# Editing a minibinder against a Thauera STAS domain protein

The target was a STAS domain-containing protein from Thauera, and the sequence used here may be just one domain of it. The binder was a helical miniprotein of 68 residues. All structures and outcomes below are a structural model's predictions, plausible but not checked by experiment.

Target sequence: MSASIAEVFRPEGALTILGRVEPVLEEGRRRLAAGDVSIDLSALVEADSVVVAMLLDWQRAARRAGHRLEIRALPDGLQSLADLYGVDGLLAAAGEEAR

Starting binder sequence: SEEQERMVEFLTDLLMLAIAAGDPEMVKKAAEKIVEIAKNMSPEAKELAKDNLRSLGPEFEPYIEALN

Predicted complex (target, then binder):
């Protein structure tokens, strides 16, 4: 069964450790608690490892709520960290579904 | 609270990723972020943060002290 995920969370601008990370983290958590979410990273103009940490946290939130999480457009510079911490397993599953 | 403990988990993951990336400036910034956010948390959440810092290595002792 394949159902599209209608809720899209698309943070914009810079998402780095020097910024205010709590509001973005908490917004993703709220959305995943409420339903399935597609997180679109294509609007980020600057990102560091905080994004990978958020993806891990959001994956846990989705599992706790029993909701689906889809990740789109992970910035290329973060791929090796995502691979190291197993977030690429989530991305691989999302990529498979996105086919 | 559960929300505070989940925030501590997020901050710990952030520090672990910085260590894995081999980025000393990011490691310092992540450890400082833990102190900044956790210092106003409940005793339970602070203890979780201190335990996590302790498990990551002795270089984090100054940050543990900042949470006492």
């Amino acid at each position: 069964m394949s159902a599209s995920i209608a809720e899209v969370f698309r943070p914009e601008g810079a998402l780095t450790i020097l910024g205010r990370v709590e509001p973005v983290l908490e917004e993703g958590r709220r959305r995943l608690a409420a339903g399935d979410v597609s997180i679109d990273l294509s609007a980020l103009v600057e990102a560091d490892s905080v994004v990978v940490a958020m993806l891990l946290d959001w994956q846990r939130a989705a599992r706790r709520a029993g909701h689906r999480l889809e990740i789109r457009a992970l910035p290329d510079g973060l791929q090796s960290l995502a691979d190291l911490y197993g977030v690429d397993g989530l991305l691989a599953a999302a990529g498979e579904e996105a086919r | 609270s559960e929300e505070q403990e989940r925030m501590v988990e997020f901050l710990t993951d952030l520090l672990m990723l910085a260590i894995a990336a081999g980025d000393p400036e990011m490691v310092k910034k992540a450890a400082e972020k833990i102190v900044e956010i956790a210092k106003n948390m409940s005793p339970e959440a602070k203890e979780l943060a201190k335990d996590n810092l302790r498990s990551l290595g002795p270089e984090f002792e100054p940050y543990i002290e900042a949470l006492n």

The starting design met the target with its first two helices. Along helix 1, the binder's F10, L14 and L17 lay on a hydrophobic surface that included the target's V50, V52 and A53, while the binder's D13 formed a salt bridge with target R60. On helix 2, the binder's M26, K29 and K33 gathered around the target loop that carries I17 and L18.

Each trial made an edit to the best design so far, called the reference, and was compared with it.

## Trial 1: K29→M

Replacing the binder's K29 with methionine weakened the modelled interaction. The lysine, on helix 2, had rested against the target's I17 and L18, and methionine did the same, while binder L17 picked up a contact with target L56.

A greasy side chain might seem a natural partner for those loop residues, and the contacts don't explain the loss. Lysine may suit the spot because its carbon chain can pack while its charged tip stays in water. The edit was dropped.

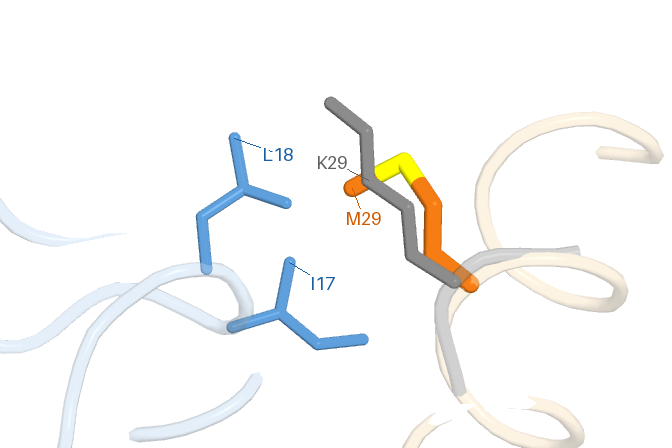
K29→M beside the target's I17 and L18, with the old side chain in gray, the new one in orange and target residues in blue. Here and below, any dashes link polar atoms that lie close in one sampled model; the text counts only contacts that most of the models share.

## Trial 2: D13→I

With isoleucine in place of D13 on the binder's helix 1, the modelled interaction became much weaker. Aspartate had touched the target's L56 and paired with its R60. The variant could not be placed on the target with confidence, so its contacts are unknown. Isoleucine cannot form a salt bridge, and losing that charge pairing is a likely cause. D13 stayed.

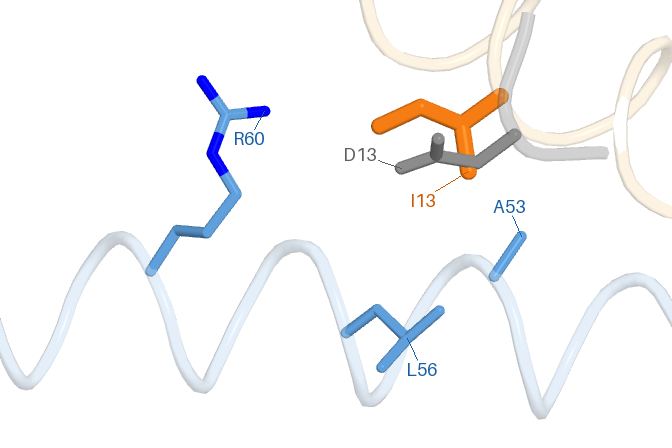
D13→I, shown with the target's A53, L56 and R60.

## Trial 3: L17→F

The binder's L17 became phenylalanine, and the modelled interaction weakened. From helix 1, leucine had nestled against the target's V52, A53 and Y85. The ring kept A53 and Y85 but exchanged V52 for L56. Both side chains are hydrophobic, which points to shape: a flat, rigid ring probably fits here less well than a compact, branched tip. The reference kept its leucine.

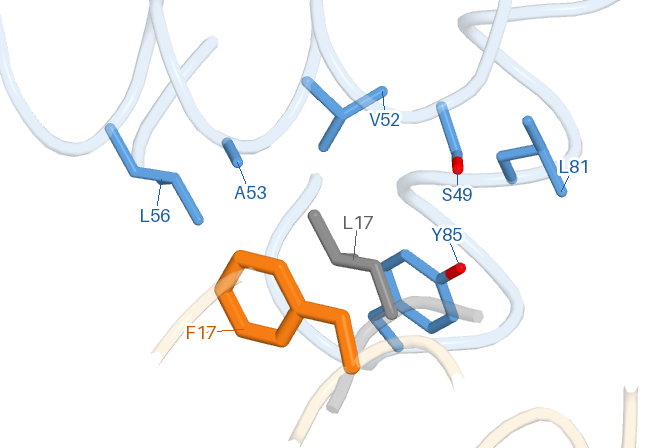
L17→F among the target's V52, A53, L56, L81 and Y85.

## Trial 4: A20→L

A weaker modelled interaction followed when the binder's A20 was changed to leucine. This alanine on helix 1 had only grazed the target's L81, L84 and Y85, whereas leucine packed against Y85. The added contact did not pay off, perhaps because the larger side chain was awkward to accommodate so close to the tyrosine. The edit was set aside.

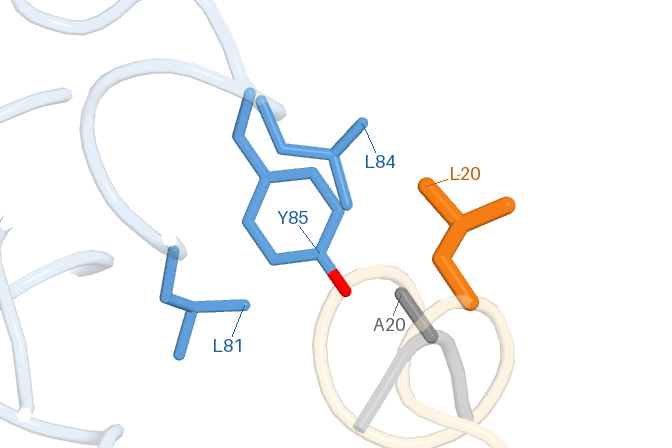
A20→L near the target's L81, L84 and Y85.

## Trial 5: M26→H

Swapping the binder's M26 for histidine strengthened the modelled interaction. Methionine, on helix 2, had lain against the target's I17 and D48. Histidine kept both contacts and added a hydrogen bond to D48. Elsewhere, binder E9 came to rest on target R60.

Histidine plausibly suits this mixed site because its ring can lean on isoleucine while offering the aspartate a hydrogen bond donor, which methionine's side chain lacks. The variant became the reference.

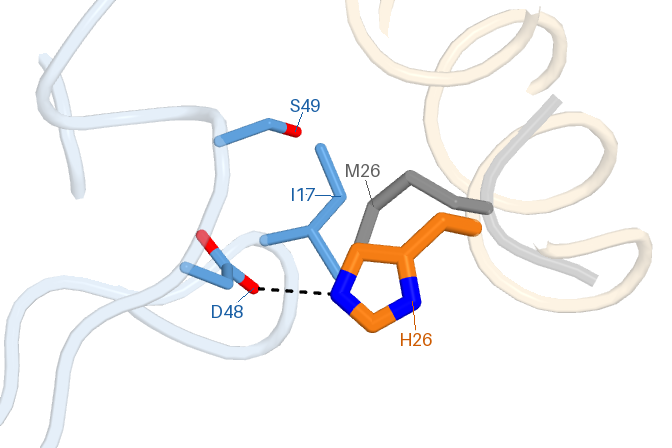
M26→H with the target's I17, D48 and S49.

## Trial 6: A21→E

Glutamate at the binder's position 21 left the modelled interaction about as strong as before. The original alanine on helix 1 had touched the target's L81. Glutamate instead lay against target S49 and hydrogen bonded to it. The new bond may have been offset by the lost hydrophobic contact, or by the cost of drawing a charged group partly out of water. The reference did not change.

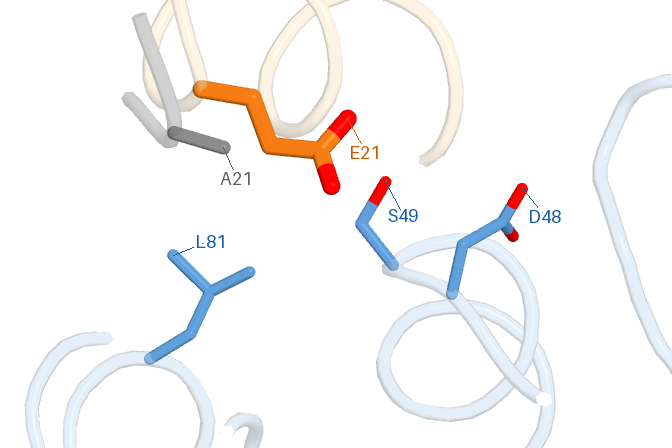
A21→E alongside the target's D48, S49 and L81.

## Trial 7: K33→W

When the binder's K33 was changed to tryptophan, the modelled interaction grew stronger. In the reference, this helix 2 lysine had packed against the target's I17 and V21 and donated a hydrogen bond to the backbone of G19. Tryptophan gave up that bond, kept I17 and V21, and extended to E22. Binder F10 meanwhile lost touch with target V21.

The broad indole ring probably covers this hydrophobic patch well enough to outweigh both losses. W33 was carried forward with H26.

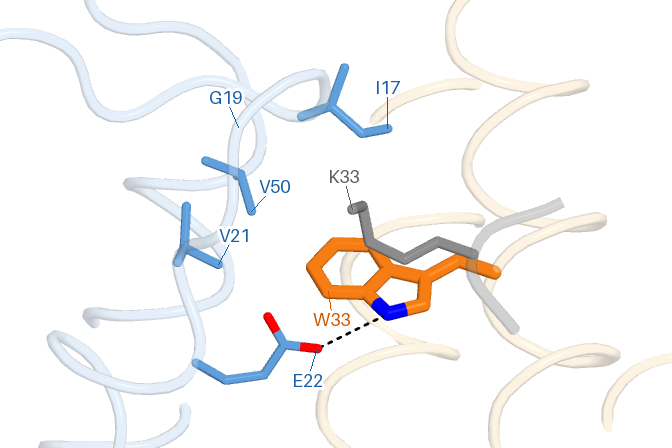
K33→W with the target's I17, G19, V21, E22 and V50.

## Trial 8: K29→Q

Putting glutamine at the binder's K29 made the modelled interaction far weaker. Like lysine, it lay against the target's I17 and L18. The binder even gained contacts elsewhere: a backbone hydrogen bond from its M16 to target Y85, and packing of its A21 on target L81.

Nothing in those contacts accounts for the drop. Methionine and glutamine both removed a positive charge, so the charge may matter even without a salt bridge to the target. K29 was retained.

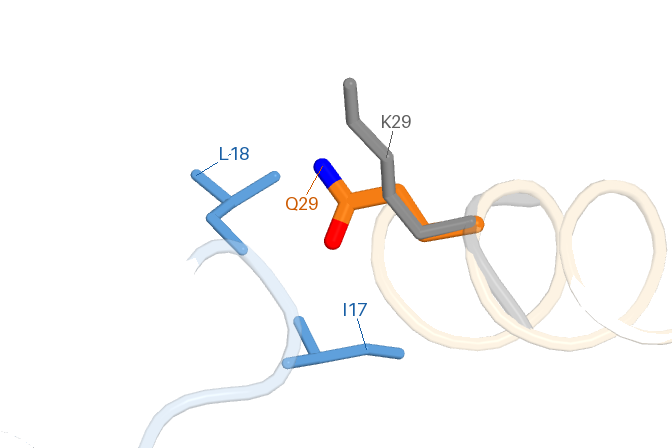
K29→Q next to the target's I17 and L18.

## Trial 9: F10→L

The modelled interaction weakened sharply when the binder's F10 became leucine. The phenylalanine on helix 1 had sat among the target's L25, V50, A53, M54 and D57, in a largely hydrophobic pocket between helices. No reliable binding arrangement emerged for the variant. Leucine is also nonpolar, but it is smaller and lacks a flat face, so it probably could not fill the same space. The edit was discarded.

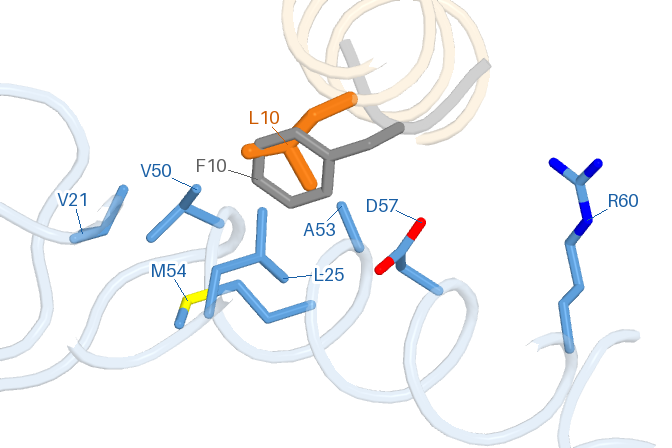
F10→L amid the target's L25, V50, A53, M54 and D57.

## Trial 10: L17→G

Reducing the binder's L17 to glycine greatly weakened the modelled interaction. In this reference the leucine touched the target's V52, A53, L81 and Y85, and without it the binder's placement became uncertain. Glycine has no side chain to pack with and tends to destabilize a helix, and either effect could have contributed. L17 remained.

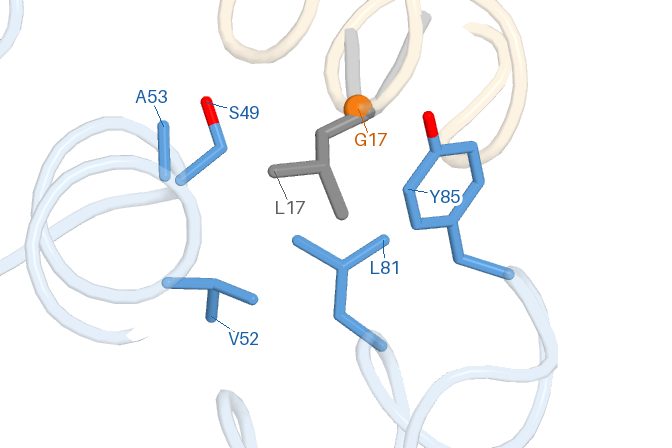
L17→G, overlaid on the earlier design's pose, with the target's V52, A53, L81 and Y85.

## Trial 11: F10→Y

Tyrosine took the place of the binder's F10, and the modelled interaction was much weaker. The model could not settle on a trustworthy pose, although the edit added only a hydroxyl to the ring that had packed by the target's L25, V50, A53 and M54. That group may have lacked room or a hydrogen bond partner. Together with the leucine result, this suggests a pocket particular about both size and polarity. The reference kept F10.

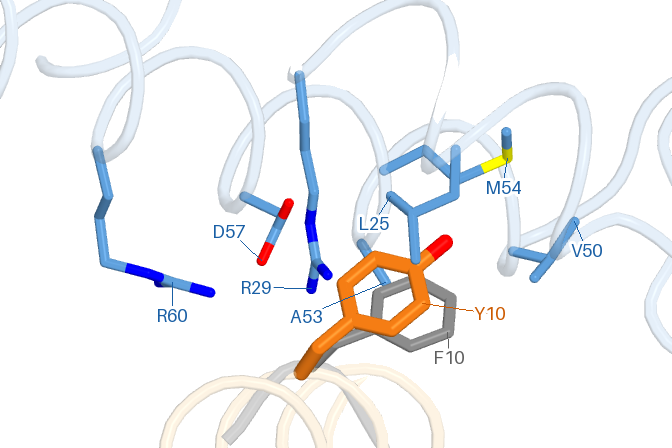
F10→Y, superimposed on the earlier design's pose, among the target's L25, V50, A53, M54 and D57.

## Trial 12: A30→G

Trimming the binder's A30 to glycine gave a weaker modelled interaction. Both residues made only glancing contact with the target's I17, so the interface shows no obvious cause. Alanine favors helices much more than glycine does, and its methyl group may help keep helix 2 in shape. The edit was not kept.

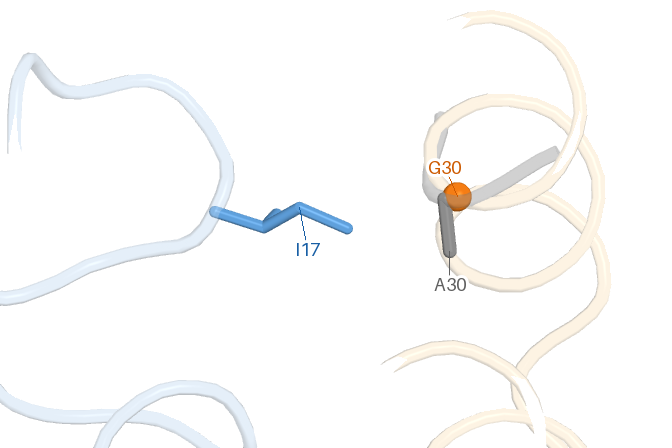
A30→G near the target's I17.

## Trial 13: D13→M

With methionine at the binder's position 13, the modelled interaction fell off steeply. The aspartate had packed on target L56 and formed the salt bridge to target R60, and its replacement again left the binder without a dependable pose. Flexible methionine and branched isoleucine had now fared alike, which suggests that the missing negative charge mattered more than the substitute's shape. D13 was left in place.

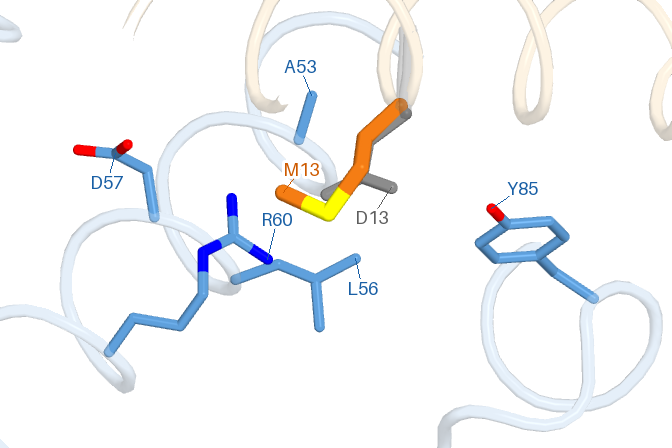
D13→M, laid over the earlier design's pose, with the target's L56, D57 and R60.

## Trial 14: L17→M

Exchanging the binder's L17 for methionine made the modelled interaction a great deal weaker. Methionine kept the target's V52 and Y85 and reached L56, but let go of A53 and L81. Like phenylalanine, it found L56 while giving up part of leucine's footprint. Leucine's forked end seems to span this site in a way that an unbranched chain of similar size does not, and it stayed in the reference.

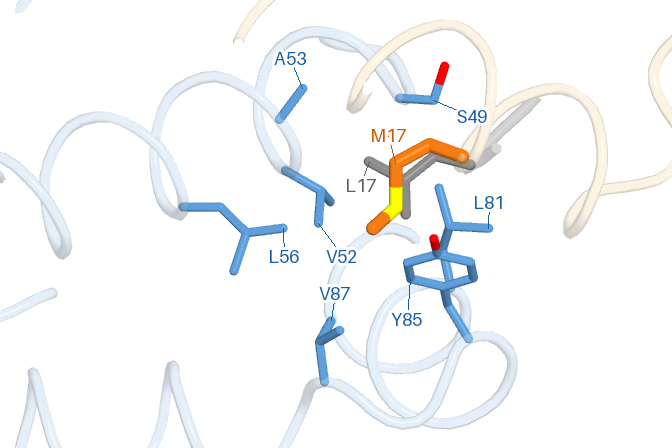
L17→M with the target's V52, A53, L56, L81 and Y85.

## Trial 15: L14→V

Shortening the binder's L14 to valine produced a stronger modelled interaction. From its place on helix 1, valine touched the same target residues as leucine had: I17, V50 and A53. The visible difference was next door, where binder D13 now packed against target A53. The smaller side chain may have let the helix settle more snugly while preserving the hydrophobic contacts. V14 joined H26 and W33 in the new reference.

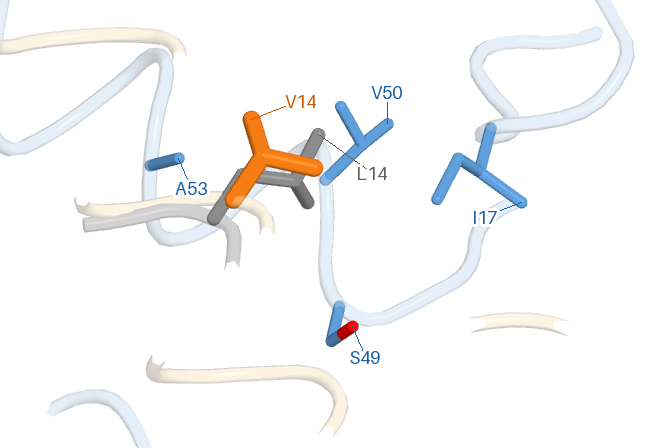
L14→V beside the target's I17, V50 and A53.

## Trial 16: W33→K

Returning the binder's W33 to lysine weakened the modelled interaction by a wide margin. In this reference, tryptophan covered the target's I17, V21, E22 and V50 and hydrogen bonded to E22. Lysine held on to I17 alone. Binder R6 also lost its packing on target R64 and came near the like charge of target R29.

The reversal supports the idea that this site rewards a broad ring, here with an NH that could pair with the glutamate. W33 stayed.

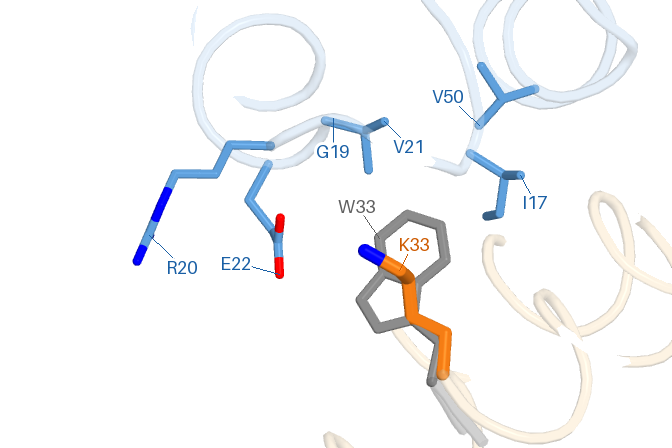
W33→K with the target's I17, V21, E22 and V50.

## Trial 17: A30→I

Enlarging the binder's A30 to isoleucine left the modelled interaction far weaker. Isoleucine packed against target I17, which alanine had merely brushed. However, helix 1 lost contacts: binder D13 with target A53, binder L17 with target L81, and binder A20 with target Y85.

The extra bulk probably acted as a wedge, shifting the other helix. Given the glycine result, alanine appears to balance small size with helix stability, and it was kept.

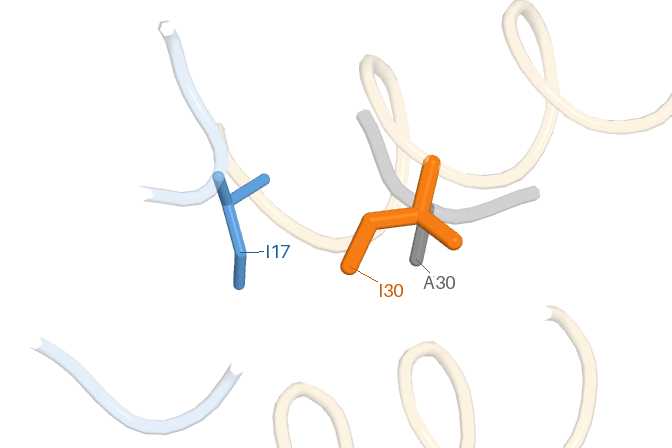
A30→I next to the target's I17.

## The final design

The best design carried L14→V/M26→H/K33→W. Its modelled interaction was far stronger than that of the starting design, and its interface was predicted with confidence.

Final binder sequence: SEEQERMVEFLTDVLMLAIAAGDPEHVKKAAEWIVEIAKNMSPEAKELAKDNLRSLGPEFEPYIEALN

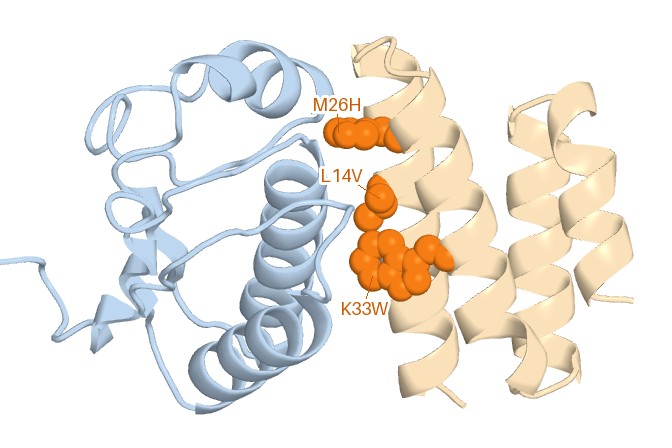
The final complex, with the target in pale blue, the binder in pale orange and the side chains that differ from the start as orange spheres.

## What this target wants from a binder

On the binder's helix 1, the predictions favor closely fitted hydrophobic side chains. Phenylalanine suits position 10, by the target's L25, A53 and M54. Valine is preferred to leucine at 14, against target I17, V50 and A53, and leucine suits 17, among target V52, A53, L81 and Y85. Aspartate at binder position 13 supplies a negative charge for target R60.

On the binder's helix 2, they favor tryptophan at 33, spread over target I17, V21, E22 and V50, and lysine at 29, beside the target's I17 and L18. Histidine is favored at 26, next to target D48, although their hydrogen bond did not appear in the final model.

The changes the predictions argue against are removing the charge at binder positions 13 or 29, reshaping the side chains at 10 or 17, putting glycine at 17 or 30, and adding bulk at 20 or 30, where alanine fared best even though larger residues touched the target more.